User: The target is DNA polymerase I from Maritimibacter.

Target sequence: MTADDKIALMFNALAHPRRAKIFRLLVDDSRNGQTYAALRDATGLSNAVLIHHVRVMEASGLVRRKRRGPEVSYLLESTEFCRTIALAHTMAVDARMHPKAA

Starting nanobody, numbered sequentially along the chain: QVQLVESGGGLVQAGGSLRLSCTASGYNLRYADLAWYRQAPGKERELVAAITPGRSTEYADSVKGRFTISRDNTKNTVSLQMDSLKPEDTAVYYCNAVEFIRGTGIILDFWGQGTQVTVSS

Folding the sequences together gives this model.
């Protein structure tokens, strides 16, 4: 997977206000994550809408599912997120500090 | 055993209409959130429309005003009326039923097999 692919996937995971809200909720308890029920109660989303958004975040690699029997919780994969954001930030800073001749 | 079966897909010219239907067997849809998803070749599966047991609805921006989701609990069916179809609506359409059972933490999550919708320009 290329750096471009990683950047695209990670930003797609947050490219919706509802997913940004879910991200913030997961940050609040990054050690244990949040149960599906806690996310639904905090967001007020229907089951169909909530499951859609967590699926997008899971597919992008920002969030992983944790299951113990029937109960489902979600946790951040914060290492990958932080690495990808740092990469994008460094690229933007380097472009400003080292402009290329035409 | 739980089965969700879609029907009503096919080939239609741009500007035309189709009605998709999804019927469940082995599971009562009355208490589930119901949804239609679609997936075009090379694209991620996207939520198209959703309807709650209380009949509150949500639509993707790309289909608002053109698509209508409805449910018929007596026939155990969810439907998607698709009007003013565009070539970009071409996809496999899937029905989905989700029920969260409070007090247990259980999420029931059932999918149909999909039905092809092709909109020619």
């Amino acid at each position: 997977m290329t750096a471009d692919d990683k950047i695209a996937l990670m930003f797609n995971a947050l490219a919706h206000p509802r997913r940004a809200k879910i991200f913030r909720l997961l940050v609040d308890d990054s050690r244990n994550g949040q149960t599906y029920a806690a996310l639904r109660d905090a967001t007020g989303l229907s089951n169909a809408v909530l499951i859609h958004h967590v699926r997008v975040m899971e597919a992008s690699g920002l969030v992983r599912r944790k299951r113990r029997g029937p109960e489902v919780s979600y946790l951040l994969e914060s290492t990958e997120f932080c690495r990808t954001i740092a990469l994008a930030h460094t690229m933007a800073v380097d472009a400003r500090m080292h402009p290329k001749a035409a | 055993q739980v089965q969700l079966v879609e029907s009503g897909g096919g080939l239609v010219q741009a500007g035309g209409s189709l009605r998709l239907s999804c019927t469940a067997s082995g599971y009562n849809l009355r208490y589930a959130d119901l949804a239609w998803y679609r997936q075009a070749p090379g694209k991620e599966r996207e939520l198209v429309a959703a309807i709650t047991p209380g009949r509150s609805t949500e639509y993707a921006d790309s289909v608002k005003g053109r698509f209508t989701i409805s449910r018929d609990n007596t026939k155990n069916t969810v439907s998607l009326q698709m009007d003013s179809l565009k070539p970009e609506d071409t996809a496999v359409y899937y029905c989905n039923a989700v029920e969260f059972i409070r007090g247990t933490g259980i999420i029931l999550d059932f999918w149909g097999q999909g039905t092809q919708v092709t909109v020619s320009s």

Model: All structures and binding effects here are computed, not measured.

User: What does the swap D109S do to the nanobody?

Model: The mutant is predicted to bind more weakly than its parent, the starting design. Binder D109, in CDR3, forms a salt bridge with target R55. Serine is shorter and uncharged, so losing that pairing is the likely cost, though the mutant has no reliable pose to confirm it.

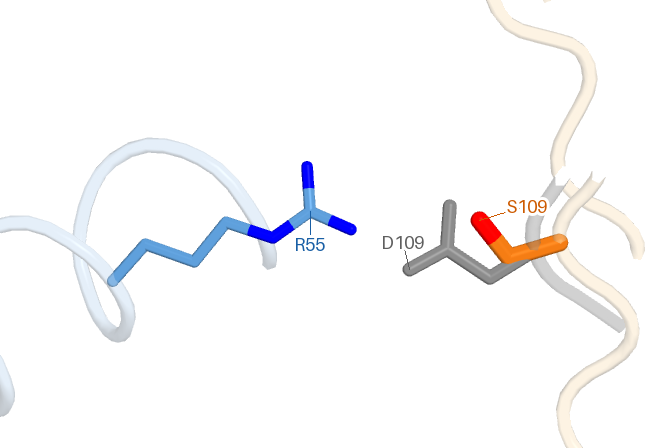
D109S beside target R55, with the old side chain gray, the new one orange and the target blue. Here and below, any dashes link polar atoms that lie close in one sampled model; a bond that most other predictions lack is treated as absent in the text.

User: What about V98H?

Model: It comes out far behind in the prediction. V98, in CDR3, rests against target I51, a match of two hydrophobic side chains. Where the histidine would sit is uncertain, but its larger, more polar ring may suit that spot poorly.

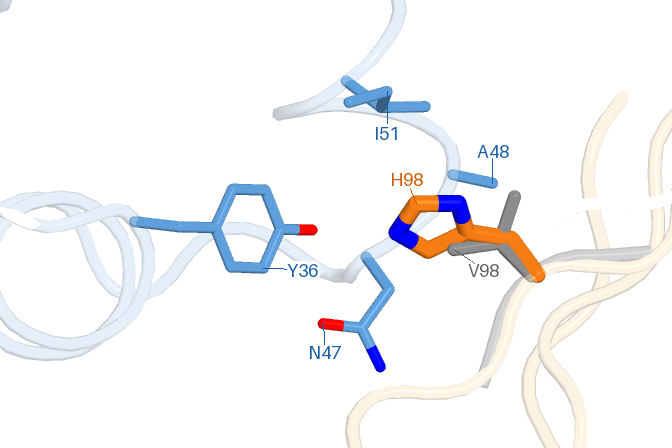
V98H laid onto the parent's pose, with target Y36, N47, A48 and I51.

User: And F100L together with I106F?

Model: This mutant scores far below the parent. In CDR3, F100 lies against target Y36, A37 and R40, while I106 only grazes target P70. Leucine may cover that helix less well than an aromatic ring, but the new contacts are unclear and either swap could be responsible.

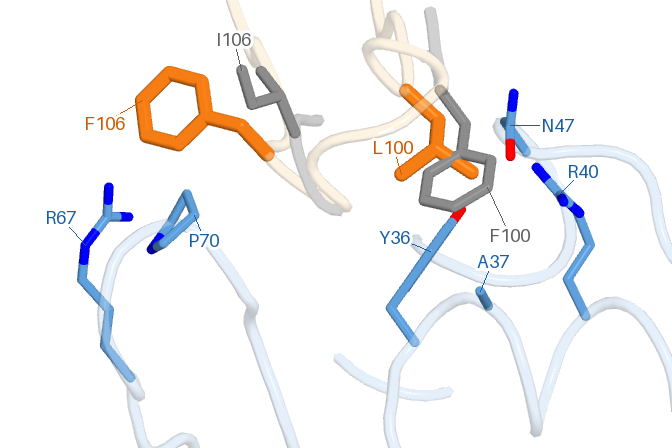
F100L and I106F with target Y36, A37, R40 and P70.

User: How does I106P fare?

Model: It is predicted to diminish binding. The faint contact of I106 with target P70 hardly explains that, and the mutant cannot be placed with confidence. Proline restricts the backbone, so it may alter the shape of CDR3.

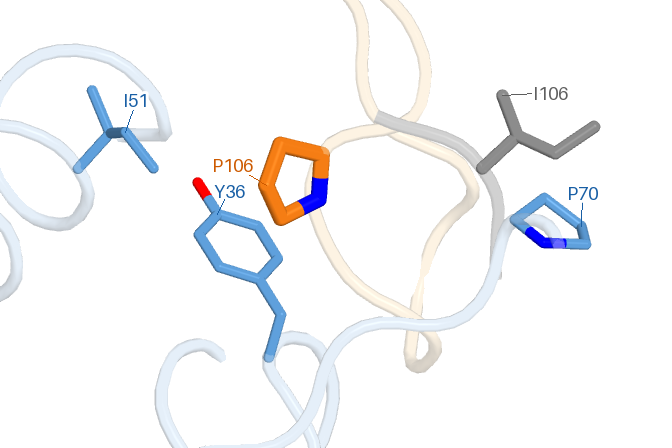
I106P overlaid on the parent's pose, near target Y36, I51 and P70.

User: What happens with G105S and I106T?

Model: The pair comes out well behind in the prediction. Binder G105 brushes target P70, E71 and V72, and I106 brushes P70. The swaps trade a flexible glycine and a hydrophobic side chain for small polar residues, but no dependable pose shows which change matters.

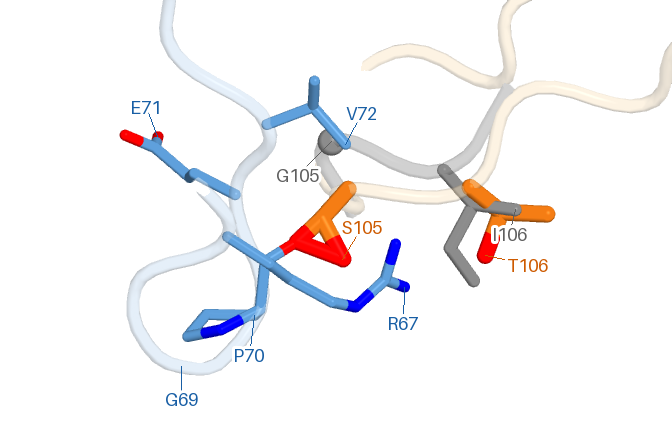
G105S and I106T with target P70, E71 and V72.

User: And Y31N with E99L?

Model: Binding is predicted to be much weaker. Neither Y31 in CDR1 nor E99 in CDR3 keeps a steady hold on the target, and the mutant's placement is uncertain, so contacts do not explain the drop.

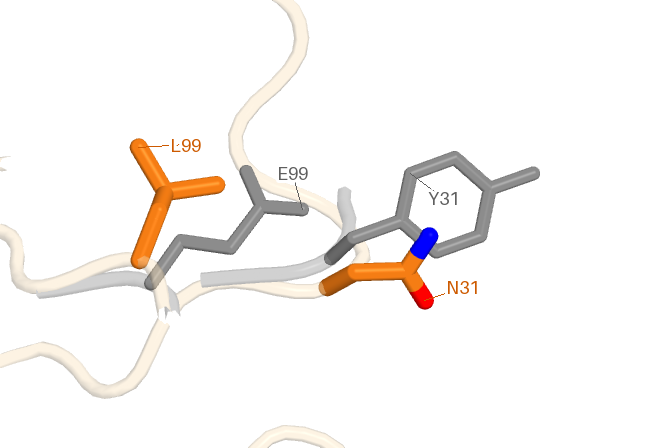
Y31N and E99L, with no target residue close enough to draw.

User: What does I107H do?

Model: It scores far below the parent. I107, in CDR3, leans on the ring of target Y36, as binder F100 does. The histidine's contacts are unresolved, but a polar ring plausibly serves this hydrophobic cluster less well.

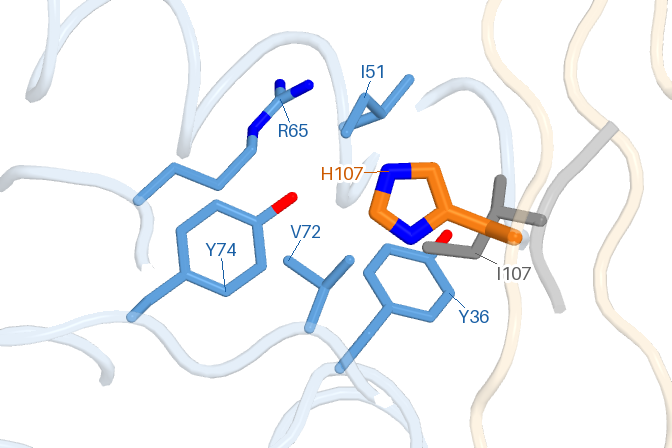
I107H among target Y36, I51, R65, V72 and Y74.

User: How about V98S?

Model: The swap is predicted to diminish binding sharply, and it yields no trustworthy pose. Serine offers little to replace valine's packing against target I51. With both a larger and a smaller polar residue falling behind, hydrophobic character seems to matter here.

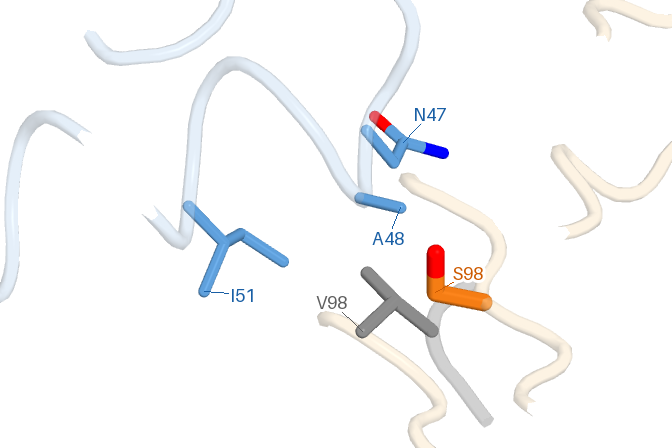
V98S beside target N47, A48 and I51.

User: And G105S alone?

Model: It comes out far behind in the prediction, so it needs no help from I106T to do so. Glycine's light contacts with target P70, E71 and V72 explain little, and serine's are uncertain. In this parent, the loop may depend on glycine's backbone freedom.

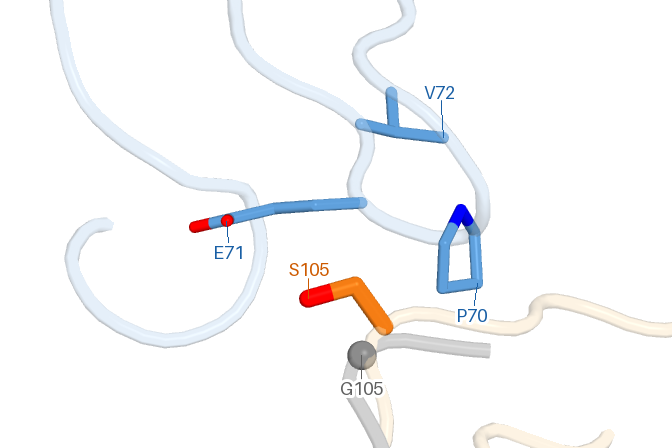
G105S next to target P70, E71 and V72.

User: What about L34R?

Model: This mutant is predicted to bind more tightly, and it replaces the starting design as the parent. L34, in CDR1, only just reaches target A48, and arginine makes no lasting target contact. The contacts leave the gain unexplained; it could be an indirect effect within the nanobody.

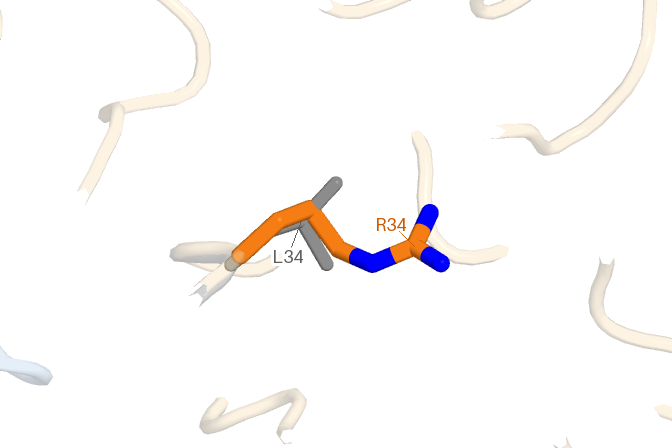
L34R, with no target residue near enough to show.

User: How does G105L do on that parent?

Model: It scores far below the L34R parent. Glycine skims target P70, E71 and V72, whereas the leucine mutant has no clear placement. As with serine, adding a side chain may disturb the loop in this sequence context.

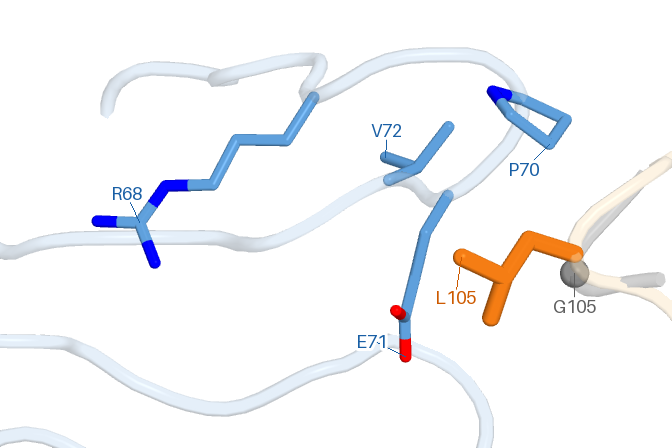
G105L laid onto the parent's pose, with target R68, P70, E71 and V72.

User: And D33P?

Model: It is predicted to bind much more weakly. D33, in CDR1, hydrogen-bonds to target S46 and to the backbone of N47 and A48, nestling against those last two. Aspartate is well suited to the exposed backbone NH groups at the start of a helix. The mutant's pose is uncertain, but proline's side chain cannot make those bonds, which probably accounts for the loss.

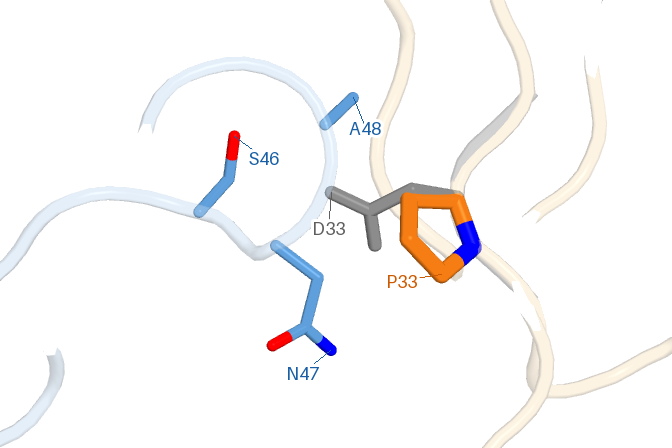
D33P overlaid on the parent's pose, with target S46, N47 and A48.

User: What comes of A35L plus F100I?

Model: Together they are predicted to diminish binding greatly. A35, in CDR1, lightly touches target A48, while F100 covers target Y36, A37 and R40. Crowding at 35 or loss of the ring at 100 could be at fault, and no reliable pose settles it. Both mutants lacking F100 fall far behind, but each carries a second swap.

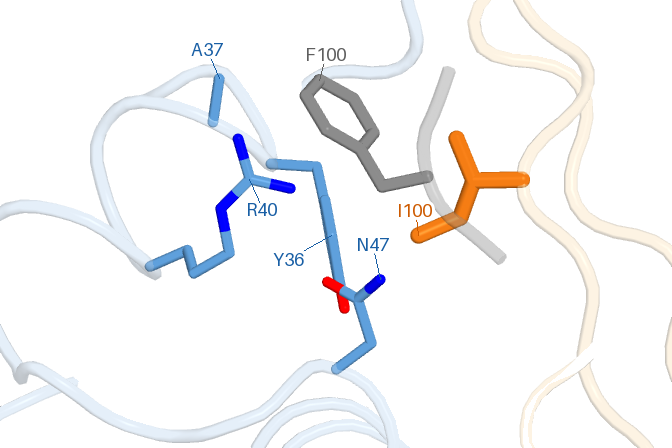
F100I with target Y36, A37, R40 and N47.

User: What does N96E do?

Model: It is predicted to boost binding, and it joins L34R in the parent. N96, at the base of CDR3, scarcely reaches target R55, whereas glutamate forms a salt bridge with it. The added length and negative charge probably explain the gain, giving R55 a second acidic partner alongside binder D109.

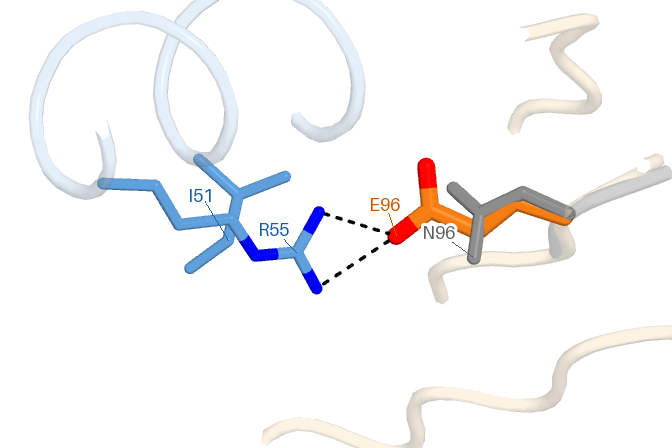
N96E beside target I51 and R55.

User: And Y31N combined with G105L?

Model: That mutant comes out far behind in the prediction. Binder Y31 has no stable target contact, G105 just grazes target P70 through V72, and the new contacts cannot be read reliably. Both swaps appear in earlier losing mutants, so neither can be singled out here.

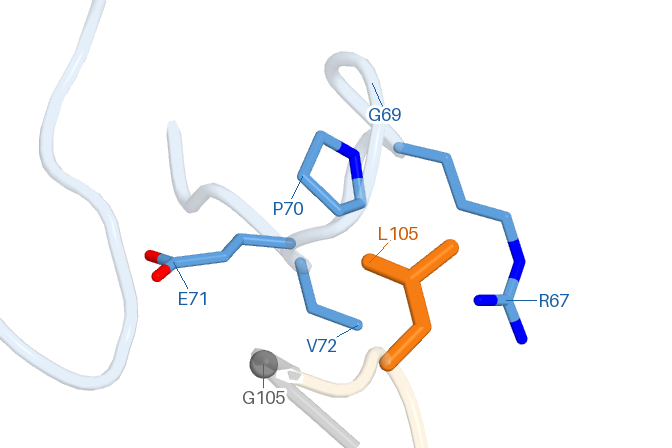
G105L with target R67, G69, P70, E71 and V72.

User: What about G103S with G105L?

Model: It scores above the parent, so both swaps are carried forward. L105 now packs against target E71, while S103, like the glycine before it, has no steady target contact. Elsewhere in CDR3, R102 gains a salt bridge with target D41, V98 loses its packing against target I51, and I106 loses touch with target P70.

These shifts suggest that the loop settles differently. Since G105L falls far behind in two other settings, S103 may help accommodate the leucine. Neither swap appears alone on this parent, however, so the credit belongs to the pair.

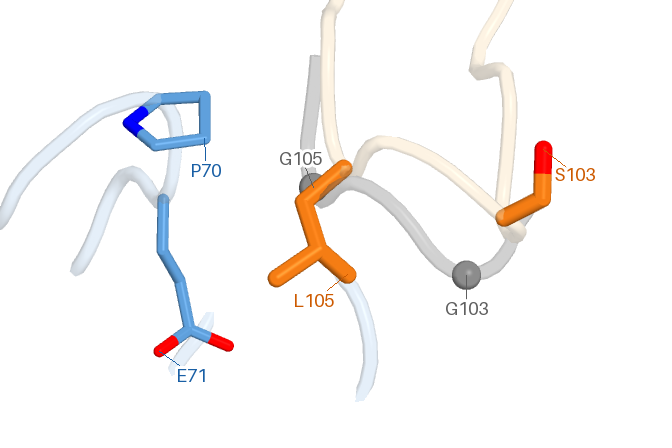
G103S and G105L with target P70 and E71.

User: How do D33N and I106T fare?

Model: The mutant is predicted to bind far more weakly, and the parent stays. Asparagine keeps the size of D33 but drops its charge, which could weaken the hydrogen bonds to target S46 and the N47 and A48 backbone. I106 is at most marginally in touch with target P70, yet threonine could affect the loop. The new pose is unclear, and the effects cannot be separated.

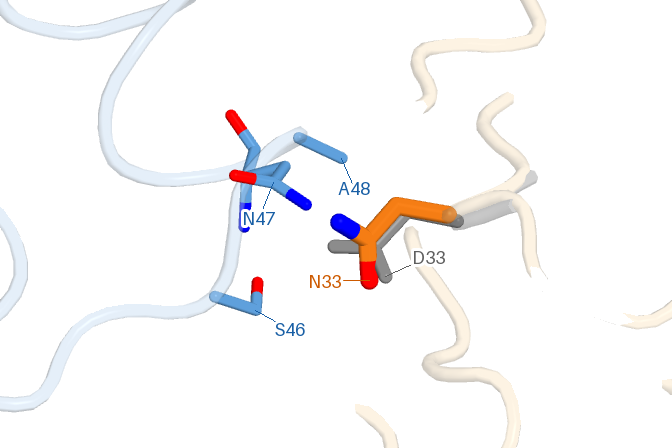
D33N laid onto the parent's pose, with target S46, N47 and A48.

User: And T104I with D109E?

Model: It scores far below the parent and is set aside. T104, in CDR3, only brushes target P70, while D109 pairs with target R55. Glutamate keeps the charge but may reach too far, or isoleucine may upset the loop. With two swaps and no firm pose, both remain possible.

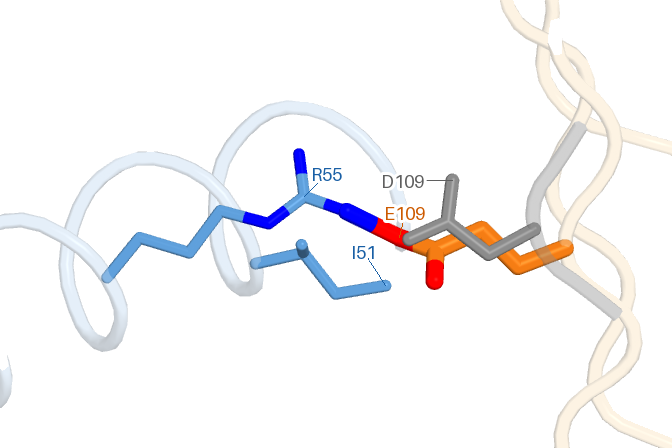
D109E beside target I51 and R55.

User: Which design is best overall?

Model: The one carrying L34R, N96E, G103S and G105L. It comes out far ahead of the starting design in the prediction, with moderate confidence in its modelled interface.

Final sequence: QVQLVESGGGLVQAGGSLRLSCTASGYNLRYADRAWYRQAPGKERELVAAITPGRSTEYADSVKGRFTISRDNTKNTVSLQMDSLKPEDTAVYYCEAVEFIRSTLIILDFWGQGTQVTVSS

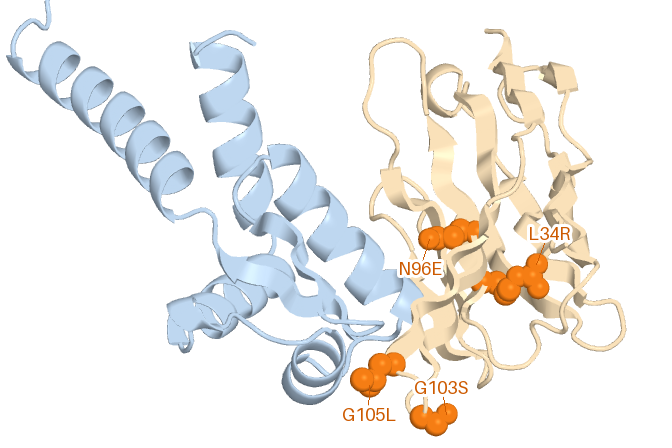
The whole final complex, with the target pale blue, the binder pale orange and side chains that differ from the start as orange spheres.

User: What does this target want from a binder?

Model: The predictions favor acidic side chains at three sites: binder D33 at target S46 through A48, binder E96 and D109 at target R55, and binder E58 at target R18. In the framework, E58 also rests on target V49, Y37 hydrogen-bonds to target R55, W111 lies against that same arginine, and L47 meets target H52, though no swap tests these four positions.

They also favor hydrophobic packing from CDR3: an aromatic F100 on target Y36 and A37, I107 on target Y36 and V72, and a compact V98, which ends up against target N47. Leucine at 105, touching target E71, is favored only alongside S103, a pairing that also brings binder R102 to target D41, although R102 stays near the like charge of target R40. Binder R34 is favored without any steady contact.

The predictions argue against polar residues at binder 98 or 107, proline at 33 or 106, removing the charge at 109, and serine or leucine at 105 on its own. Even loop positions that hardly touch the target call for care, because a swap's predicted effect can depend on its neighbors.